Mutating a nanobody against a bacterial maltose acetyltransferase domain

The target is a bacterial protein containing a maltose acetyltransferase domain, and the sequence used may be just one domain of it.

Target sequence: MDRQSMLHSQKIYFCTDEELAKQQMQCLEILYDYNQTRPSEGEKRGEILQRLLGAVGDNCYLEPPLRANWGRHTYLGDNVYANFNLTLVDDTYIYIGNSVMIGPNVTIATAGHPIEPALCRE

Starting nanobody (VHH) sequence: DVQLQASGGGSVQAGGSLRLSCVASQNILSFVNIGWYRQVPGSQRERVALIAEAGIMYAGSVEGRFTISRDNAKNSIYLQMNNLKPEDSAVYYCRAKDNYLYWGQGTQVTVSS

In silico complex, binder last:
């Protein structure tokens, strides 16, 4: 396991608040682009979703608007559908398995410390 | 700027094995995830196997038959494909992700019955 991973192991990483805010802002910029996609732009929307989340399996569809404070700490399996207004407070990892259907206005929130980005700690 | 070079494709009989390799032009630990996708003509690329910060993920259709691994010193990932089936025939692509997606060139895998 490389040193860049953050786990529930309570590893202590030091990263400036400015660096974390910058990386989070980059995630929020991708989220903005996701929510600007038109219903007819399914291929583009899917590509942006893969940039936004930590991983996305096949046949995933999240109805805009999507809300998240990071996005990239959330991992989807295959065949995940979410209706409107899914909110992801993914300060730590969120895992959503295969063949999951999520109704509208669902919030999935983690409690914990922020995950350090891959290149932040050395 | 990220360069990903995939290799190891070829033709094999059903039940056979192949091992794919992908060499990255930079430290693979710098990516949020890196792994393998595949595409048959007329279909979208589908995820096969992925190494991410949160762990290793496989497509259900290959779980138990394919194994992804990495060699950080060589900036390389591998896909060991065992018990190959005709439906595994596809062009296989190496992909890395940070805030952007980076695709390698494809390597053809053909499994004959």
């Amino acid at each position: 396991m490389d040193r860049q991973s953050m786990l529930h192991s309570q590893k202590i990483y030091f990263c400036t608040d400015e660096e974390l805010a910058k990386q989070q802002m980059q995630c929020l910029e991708i989220l903005y682009d996701y929510n600007q996609t038109r219903p007819s732009e399914g291929e583009k929307r899917g590509e942006i979703l893969q940039r936004l989340l930590g991983a996305v399996g096949d046949n995933c569809y999240l109805e805009p608007p999507l809300r998240a404070n990071w996005g990239r700490h959330t991992y989807l399996g295959d065949n995940v559908y979410a209706n409107f207004n899914l909110t992801l407070v993914d300060d730590t990892y969120i895992y959503i398995g295969n063949s999951v259907m999520i109704g509208p206005n669902v919030t999935i929130a983690t409690a914990g410390h922020p995950i350090e980005p891959a290149l932040c700690r050395e | 700027d990220v360069q990903l070079q995939a290799s190891g494709g070829g033709s094999v009989q059903a039940g056979g094995s192949l091992r794919l390799s992908c060499v990255a032009s930079q430290n693979i630990l710098s990516f949020v995830n890196i792994g393998w996708y595949r595409q048959v003509p007329g279909s979208q690329r589908e995820r096969v196997a992925l190494i991410a910060e949160a762990g290793i993920m496989y497509a259900g259709s290959v779980e138990g038959r394919f194994t992804i691994s990495r060699d950080n010193a060589k900036n390389s990932i591998y896909l060991q494909m065992n018990n190959l089936k005709p439906e595994d025939s596809a062009v296989y692509y190496c992909r890395a992700k940070d805030n952007y997606l980076y695709w390698g060139q494809g390597t053809q895998v053909t499994v004959s019955s």

Residues are numbered sequentially along each chain, not by an antibody scheme. The target's site combined helices bearing Q26, I30, Q50 and R51, loops bearing G54, D58, R72, D78 and Y93, and strands bearing Y75 and Y95. At the start, the binder's CDR3 lay against the helices, its CDR2 rested on the three tyrosines, and its framework R47 formed a salt bridge with target D78.

All structures and all gains or losses in binding were predicted by computation, and none was checked experimentally. Each step mutated the best design so far and was compared with it.

The first step made A59→T in CDR2 and L101→M in CDR3, and the modelled interface deteriorated sharply. Binder A59 had no steady contact, whereas L101 had packed against target Q50 and R51. Flexible methionine may have fitted there less well than branched leucine, but the variant had no reliable pose in which to check.

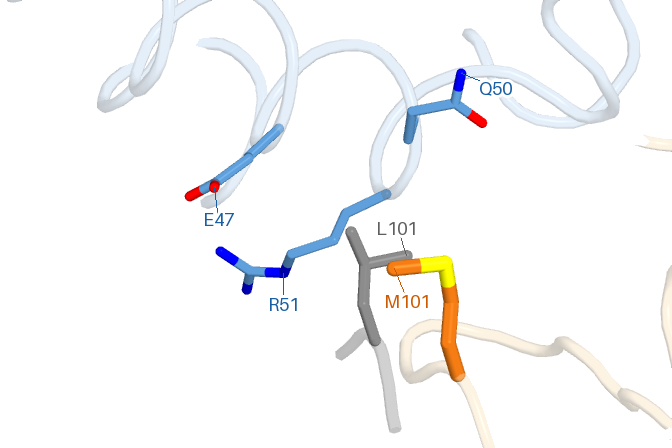
L101→M beside target E47, Q50 and R51, with the old side chain gray, the new one orange and target residues blue. Throughout, dashed lines are the polar contacts of just the one model drawn; the text goes by what most predictions agree on, which may be fewer bonds.

The second step paired K97→N with L101→I and was predicted to diminish binding. Both original CDR3 residues had packed on target Q50 and R51, and binder K97 also hydrogen-bonded to the latter's backbone. One side chain became shorter and the other changed shape, and no dependable pose emerged to separate their effects.

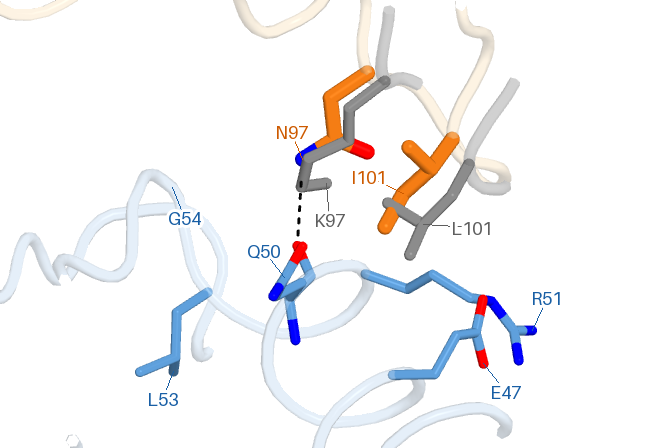
K97→N and L101→I near target Q50, R51 and G54.

With L29→Y in CDR1 and N99→L in CDR3, the third step was inferior by the score. Binder L29 had no stable partner, but N99 had hydrogen-bonded to target Q26, packed on I30 and bonded through its backbone to R51. Leucine cannot make side-chain hydrogen bonds, a possible reason why the variant's placement became uncertain.

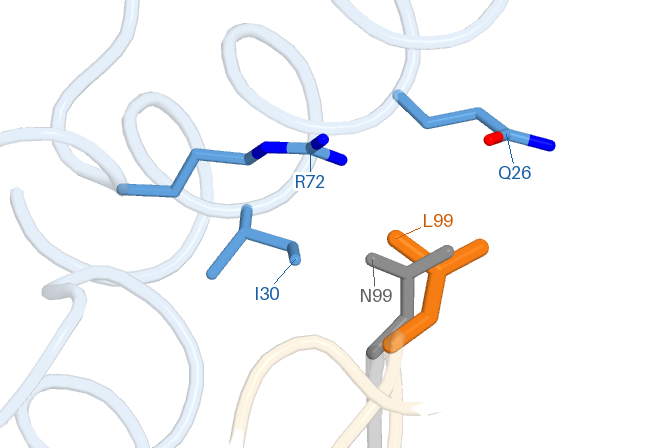
N99→L beside target Q26, I30 and R72.

The fourth step combined N33→T, A54→L and N99→Y, and the modelled interaction got weaker. Binder N33 had hydrogen-bonded to the backbone of target G54, and binder A54 had packed on target Y75, Y93 and Y95. Threonine has less reach than asparagine, and the other replacements added bulk. Without a trustworthy pose, none could be singled out.

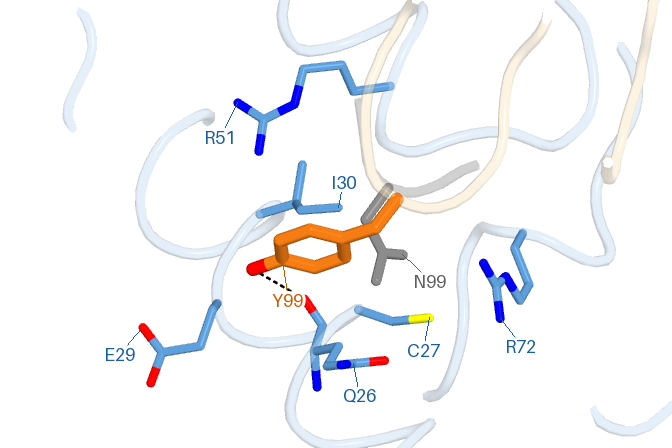
N99→Y among target Q26, I30, R51 and R72.

In the fifth step, N99→L and L101→I together were predicted to be very harmful. Both positions had contacted target R51, and the variant could not be placed reliably. Losing an amide while moving a branch point closer to the backbone may have upset the fit of CDR3.

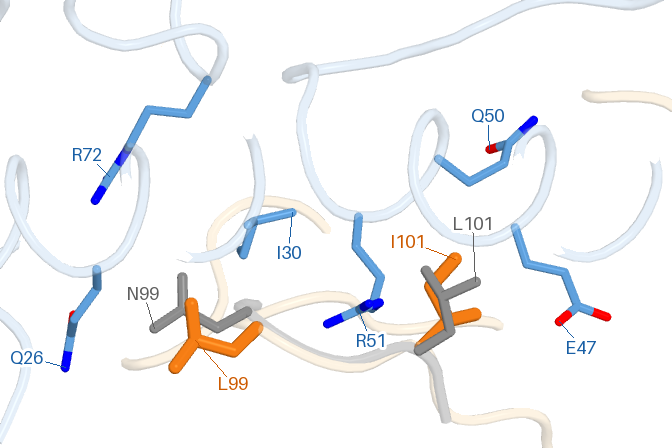
N99→L and L101→I near target Q26, Q50 and R51.

The sixth step, A54→W with L101→K, was far inferior by the score. It put a large ring where alanine had met the target's tyrosines, and a positive charge where leucine had met target R51. Crowding or repulsion could have contributed, though the pose was too uncertain to tell.

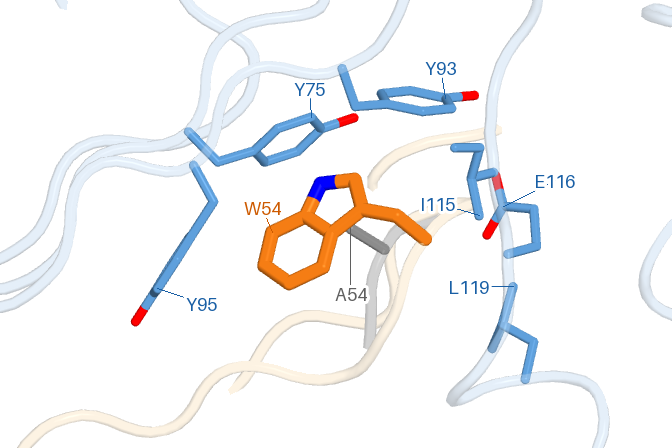
A54→W beside target Y75, Y93 and Y95.

The seventh step made K97→N alone, and the modelled interface improved greatly. Lysine had packed on target Q50 and R51 and bonded to the R51 backbone, while asparagine hydrogen-bonded to the Q50 backbone. Binder N99 gained a hydrogen bond to target R72, and binder A54 a backbone bond to target Y75. A short, neutral amide probably suited the exposed backbone better than a long cation beside an arginine. This also implicated L101→I in the second step's loss. K97→N was carried forward.

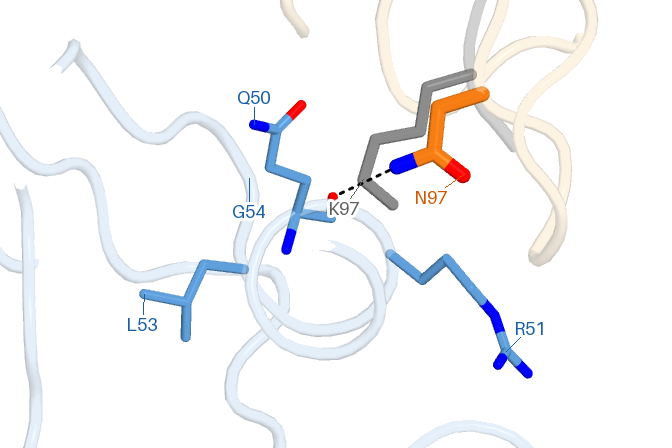
K97→N beside target Q50, R51, L53 and G54.

The eighth step introduced N33→I, R95→H and L101→E, which were predicted to diminish binding severely. Isoleucine lacked the amide that had met the backbone of target G54, histidine was shorter than the arginine that had reached target Q50, and glutamate charged a packing position. No credible pose remained to apportion the loss.

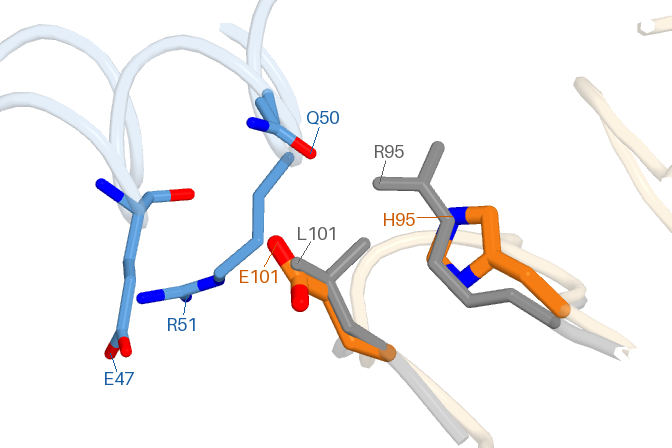
L101→E and R95→H near target E47, Q50 and R51, with the variant laid onto the earlier design's pose.

The ninth step brought L29→Y, A54→K and Y100→D, and the modelled interaction got stronger. Binder Y29 packed on target I12 and L119, where leucine had found no steady partner. Binder K54 kept alanine's tyrosine contacts and added a salt bridge to target E116, and binder D100 replaced packing on target R51 with a salt bridge. Binder S30 and V32 also gained contacts with target R121 and G54, respectively, while binder M57 left target Y75. Complementary charges and extra packing plausibly helped, though their shares were unknown. All three mutations were kept.

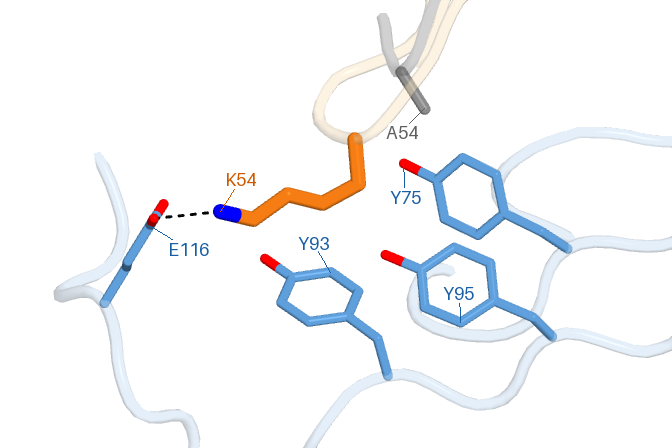
A54→K beside target Y75, Y93, Y95 and E116.

R95→K, the tenth step, was predicted to be harmful. Lysine still hydrogen-bonded to target Q50, and binder N99 gained packing on target I30. However, binder N97 lost a bond it had by then to the backbone of target R51, and binder D100 lost its salt bridge. Arginine may therefore have helped position the rest of CDR3, which retaining the charge did not achieve.

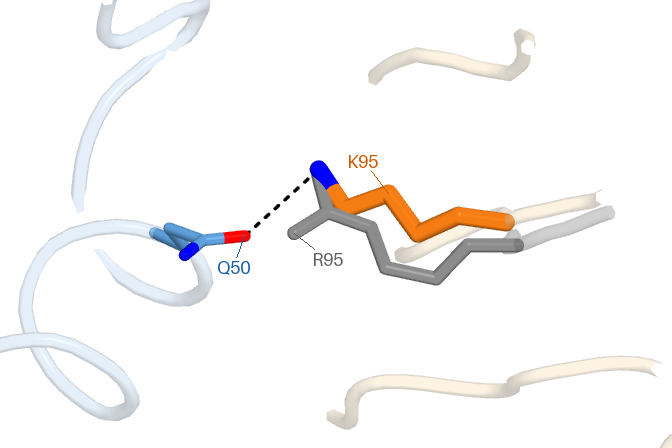
R95→K beside target Q50.

In the eleventh step, with K54→A, D98→G and N99→L, the modelled interface deteriorated badly. The mutations removed the binder side chains that had formed salt bridges with target E116 and R121 and a hydrogen bond with target R72. Glycine may also have loosened CDR3, and the binder no longer had a well-defined position.

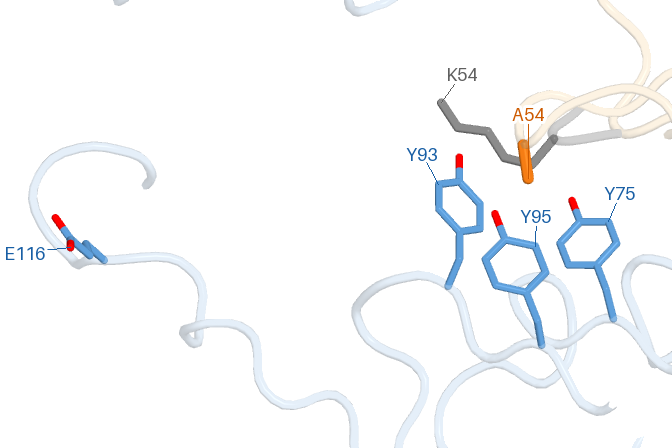
K54→A beside target Y75, Y93, Y95 and E116.

The twelfth step, Y29→L with L50→F, was much inferior by the score. Binder Y29 had packed on target I12 and L119, while binder L50 had only grazed target A55. Lost packing or added bulk might have been responsible, but no reliable pose showed which.

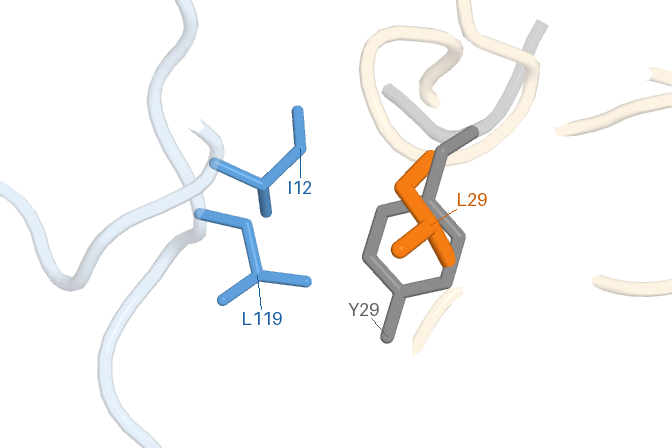
Y29→L beside target I12 and L119.

The thirteenth step altered CDR1 with Q26→A, Y29→H and N33→R, and the modelled interaction got much weaker. Binder Q26 had merely brushed target R121, so more was probably at stake in the packing of binder Y29 and the bond from binder N33 to target G54. Arginine may have been too long for that backbone contact, although the pose was unresolved.

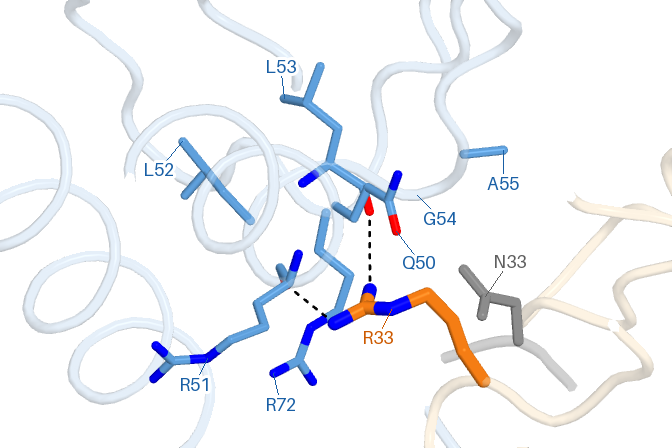
N33→R near target R51, G54 and R72.

The fourteenth step made Y29→L by itself and was predicted to diminish binding strongly. Leucine lost target I12 and only skimmed L119. Binder Q26 and N27 picked up target R121 and I12, respectively, but binder N97 lost its bond to the target R51 backbone. In this setting, leucine apparently could not replace the ring, and the effect seemed to spread to CDR3.

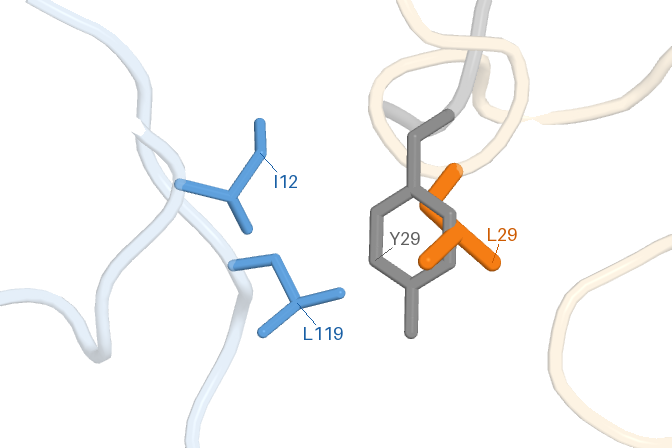
Y29→L beside target I12 and L119.

K54→A and N97→L made up the fifteenth step, predicted to be highly harmful. Alanine retained the tyrosine contacts but lost the salt bridge to target E116. Leucine packed on target R51 in place of hydrogen bonds to the Q50 and R51 backbone. Binder N27 gained packing, but binder Y29, V32 and N99 each lost a contact. Nonpolar packing seemed a poor substitute for the polar links.

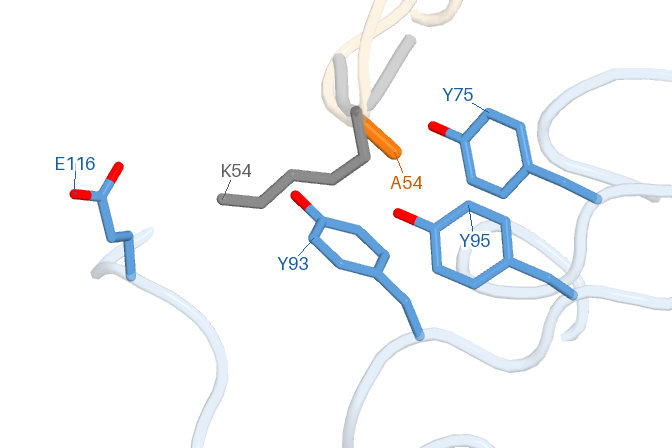
K54→A beside target Y75, Y93, Y95 and E116.

With F31→L and N99→T in the sixteenth step, the modelled interface deteriorated markedly. Binder F31 had only a glancing contact with target R121, whereas binder N99 bonded to target R51 and R72. Threonine is polar but may have been too short to reach the latter, a guess that the uncertain pose could not settle.

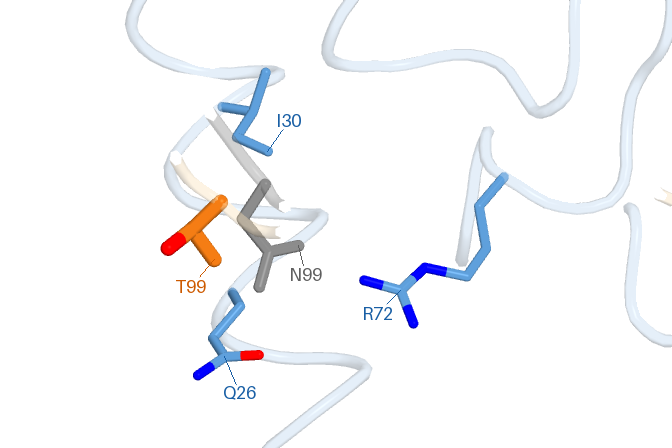
N99→T near target Q26, I30 and R72, with the variant laid onto the earlier design's pose.

The seventeenth step, L101→K alone, was far inferior by the score. Packing on target Q50 and R51 gave way to no dependable pose. Leucine's shape and neutrality probably suited the nonpolar stems of those side chains, consistent with the losses when methionine, isoleucine or glutamate appeared here alongside other mutations.

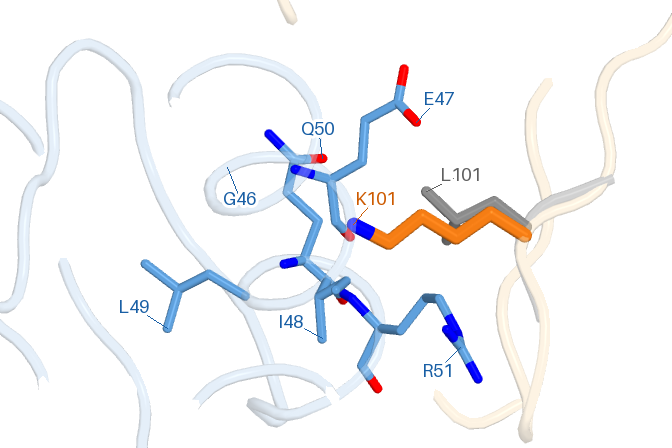
L101→K near target E47, Q50 and R51, with the variant laid onto the earlier design's pose.

The eighteenth step joined K54→A, M57→F and L101→I, and the modelled interaction got considerably weaker. Phenylalanine packed on target Y75 and Y95, where methionine had touched A55. But alanine gave up the salt bridge to target E116, and isoleucine kept target R51 while losing Q50. Binder S30, V32 and E53 also lost contacts, so any benefit from the new ring appeared to be outweighed.

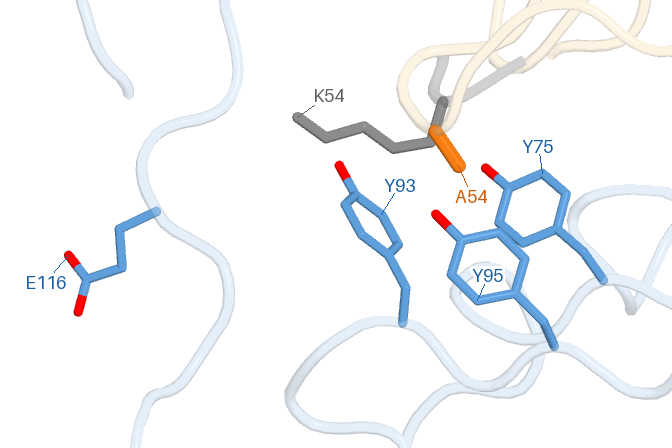
K54→A beside target Y75, Y93, Y95 and E116.

The nineteenth step, Y29→D with G55→V, was predicted to boost binding. Aspartate made no steady contact, abandoning target I12 and L119. Valine packed on target Y75 and Y95, where glycine had hardly reached the former, and binder R47 gained a salt bridge to target D58. Binder S30 lost its bond to target R121, and binder E53 and K54 their backbone bonds to target Y75. Valine's packing was a plausible source of the gain, though it was not tested alone. The contacts did not explain why aspartate was tolerated at binder position 29 when leucine had not been. Both mutations were kept.

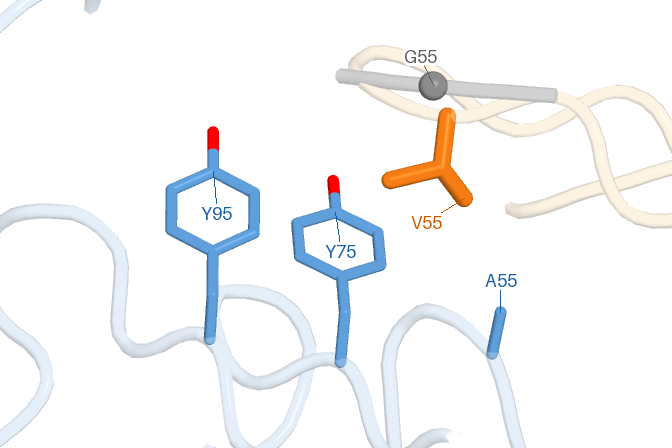
G55→V beside target A55, Y75 and Y95.

This variant was the best overall, far superior to the start by the score and with a confidently predicted interface. It differed from the start by L29→D, A54→K, G55→V, K97→N and Y100→D.

Final sequence: DVQLQASGGGSVQAGGSLRLSCVASQNIDSFVNIGWYRQVPGSQRERVALIAEKVIMYAGSVEGRFTISRDNAKNSIYLQMNNLKPEDSAVYYCRANDNDLYWGQGTQVTVSS

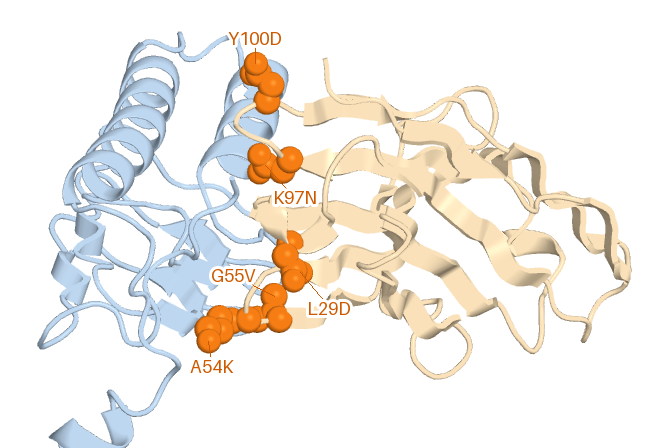
The final complex, with the target pale blue, the binder pale orange and side chains that differ from the start as orange spheres.

Around target Q50 and R51, the predictions favored a closely fitted CDR3. Binder R95 reached target Q50, the short amide of binder N97 met the target backbone, acidic binder D100 paired with target R51, and binder L101 supplied neutral, branched packing. The amide of binder N99 bridged target Q26 and R72. Of these, positions 95, 97 and 101 had the support of single mutations.

On target Y75, Y93 and Y95, the predictions favored CDR2 side chains with aliphatic surface, as in binder A52, K54 and V55. The lysine still packed there in the final model, although its salt bridge to target E116 was gone. Binder N33 hydrogen-bonded to the target G54 backbone, and positively charged binder R47 paired with target D58 and D78.

The predictions argued against lysine at binder positions 95, 97 and 101, and against leucine at 29 once the other mutations of the ninth step were present. Less directly, since those changes always came in combination, they discouraged replacing binder N33 or N99, or returning binder K54 to alanine.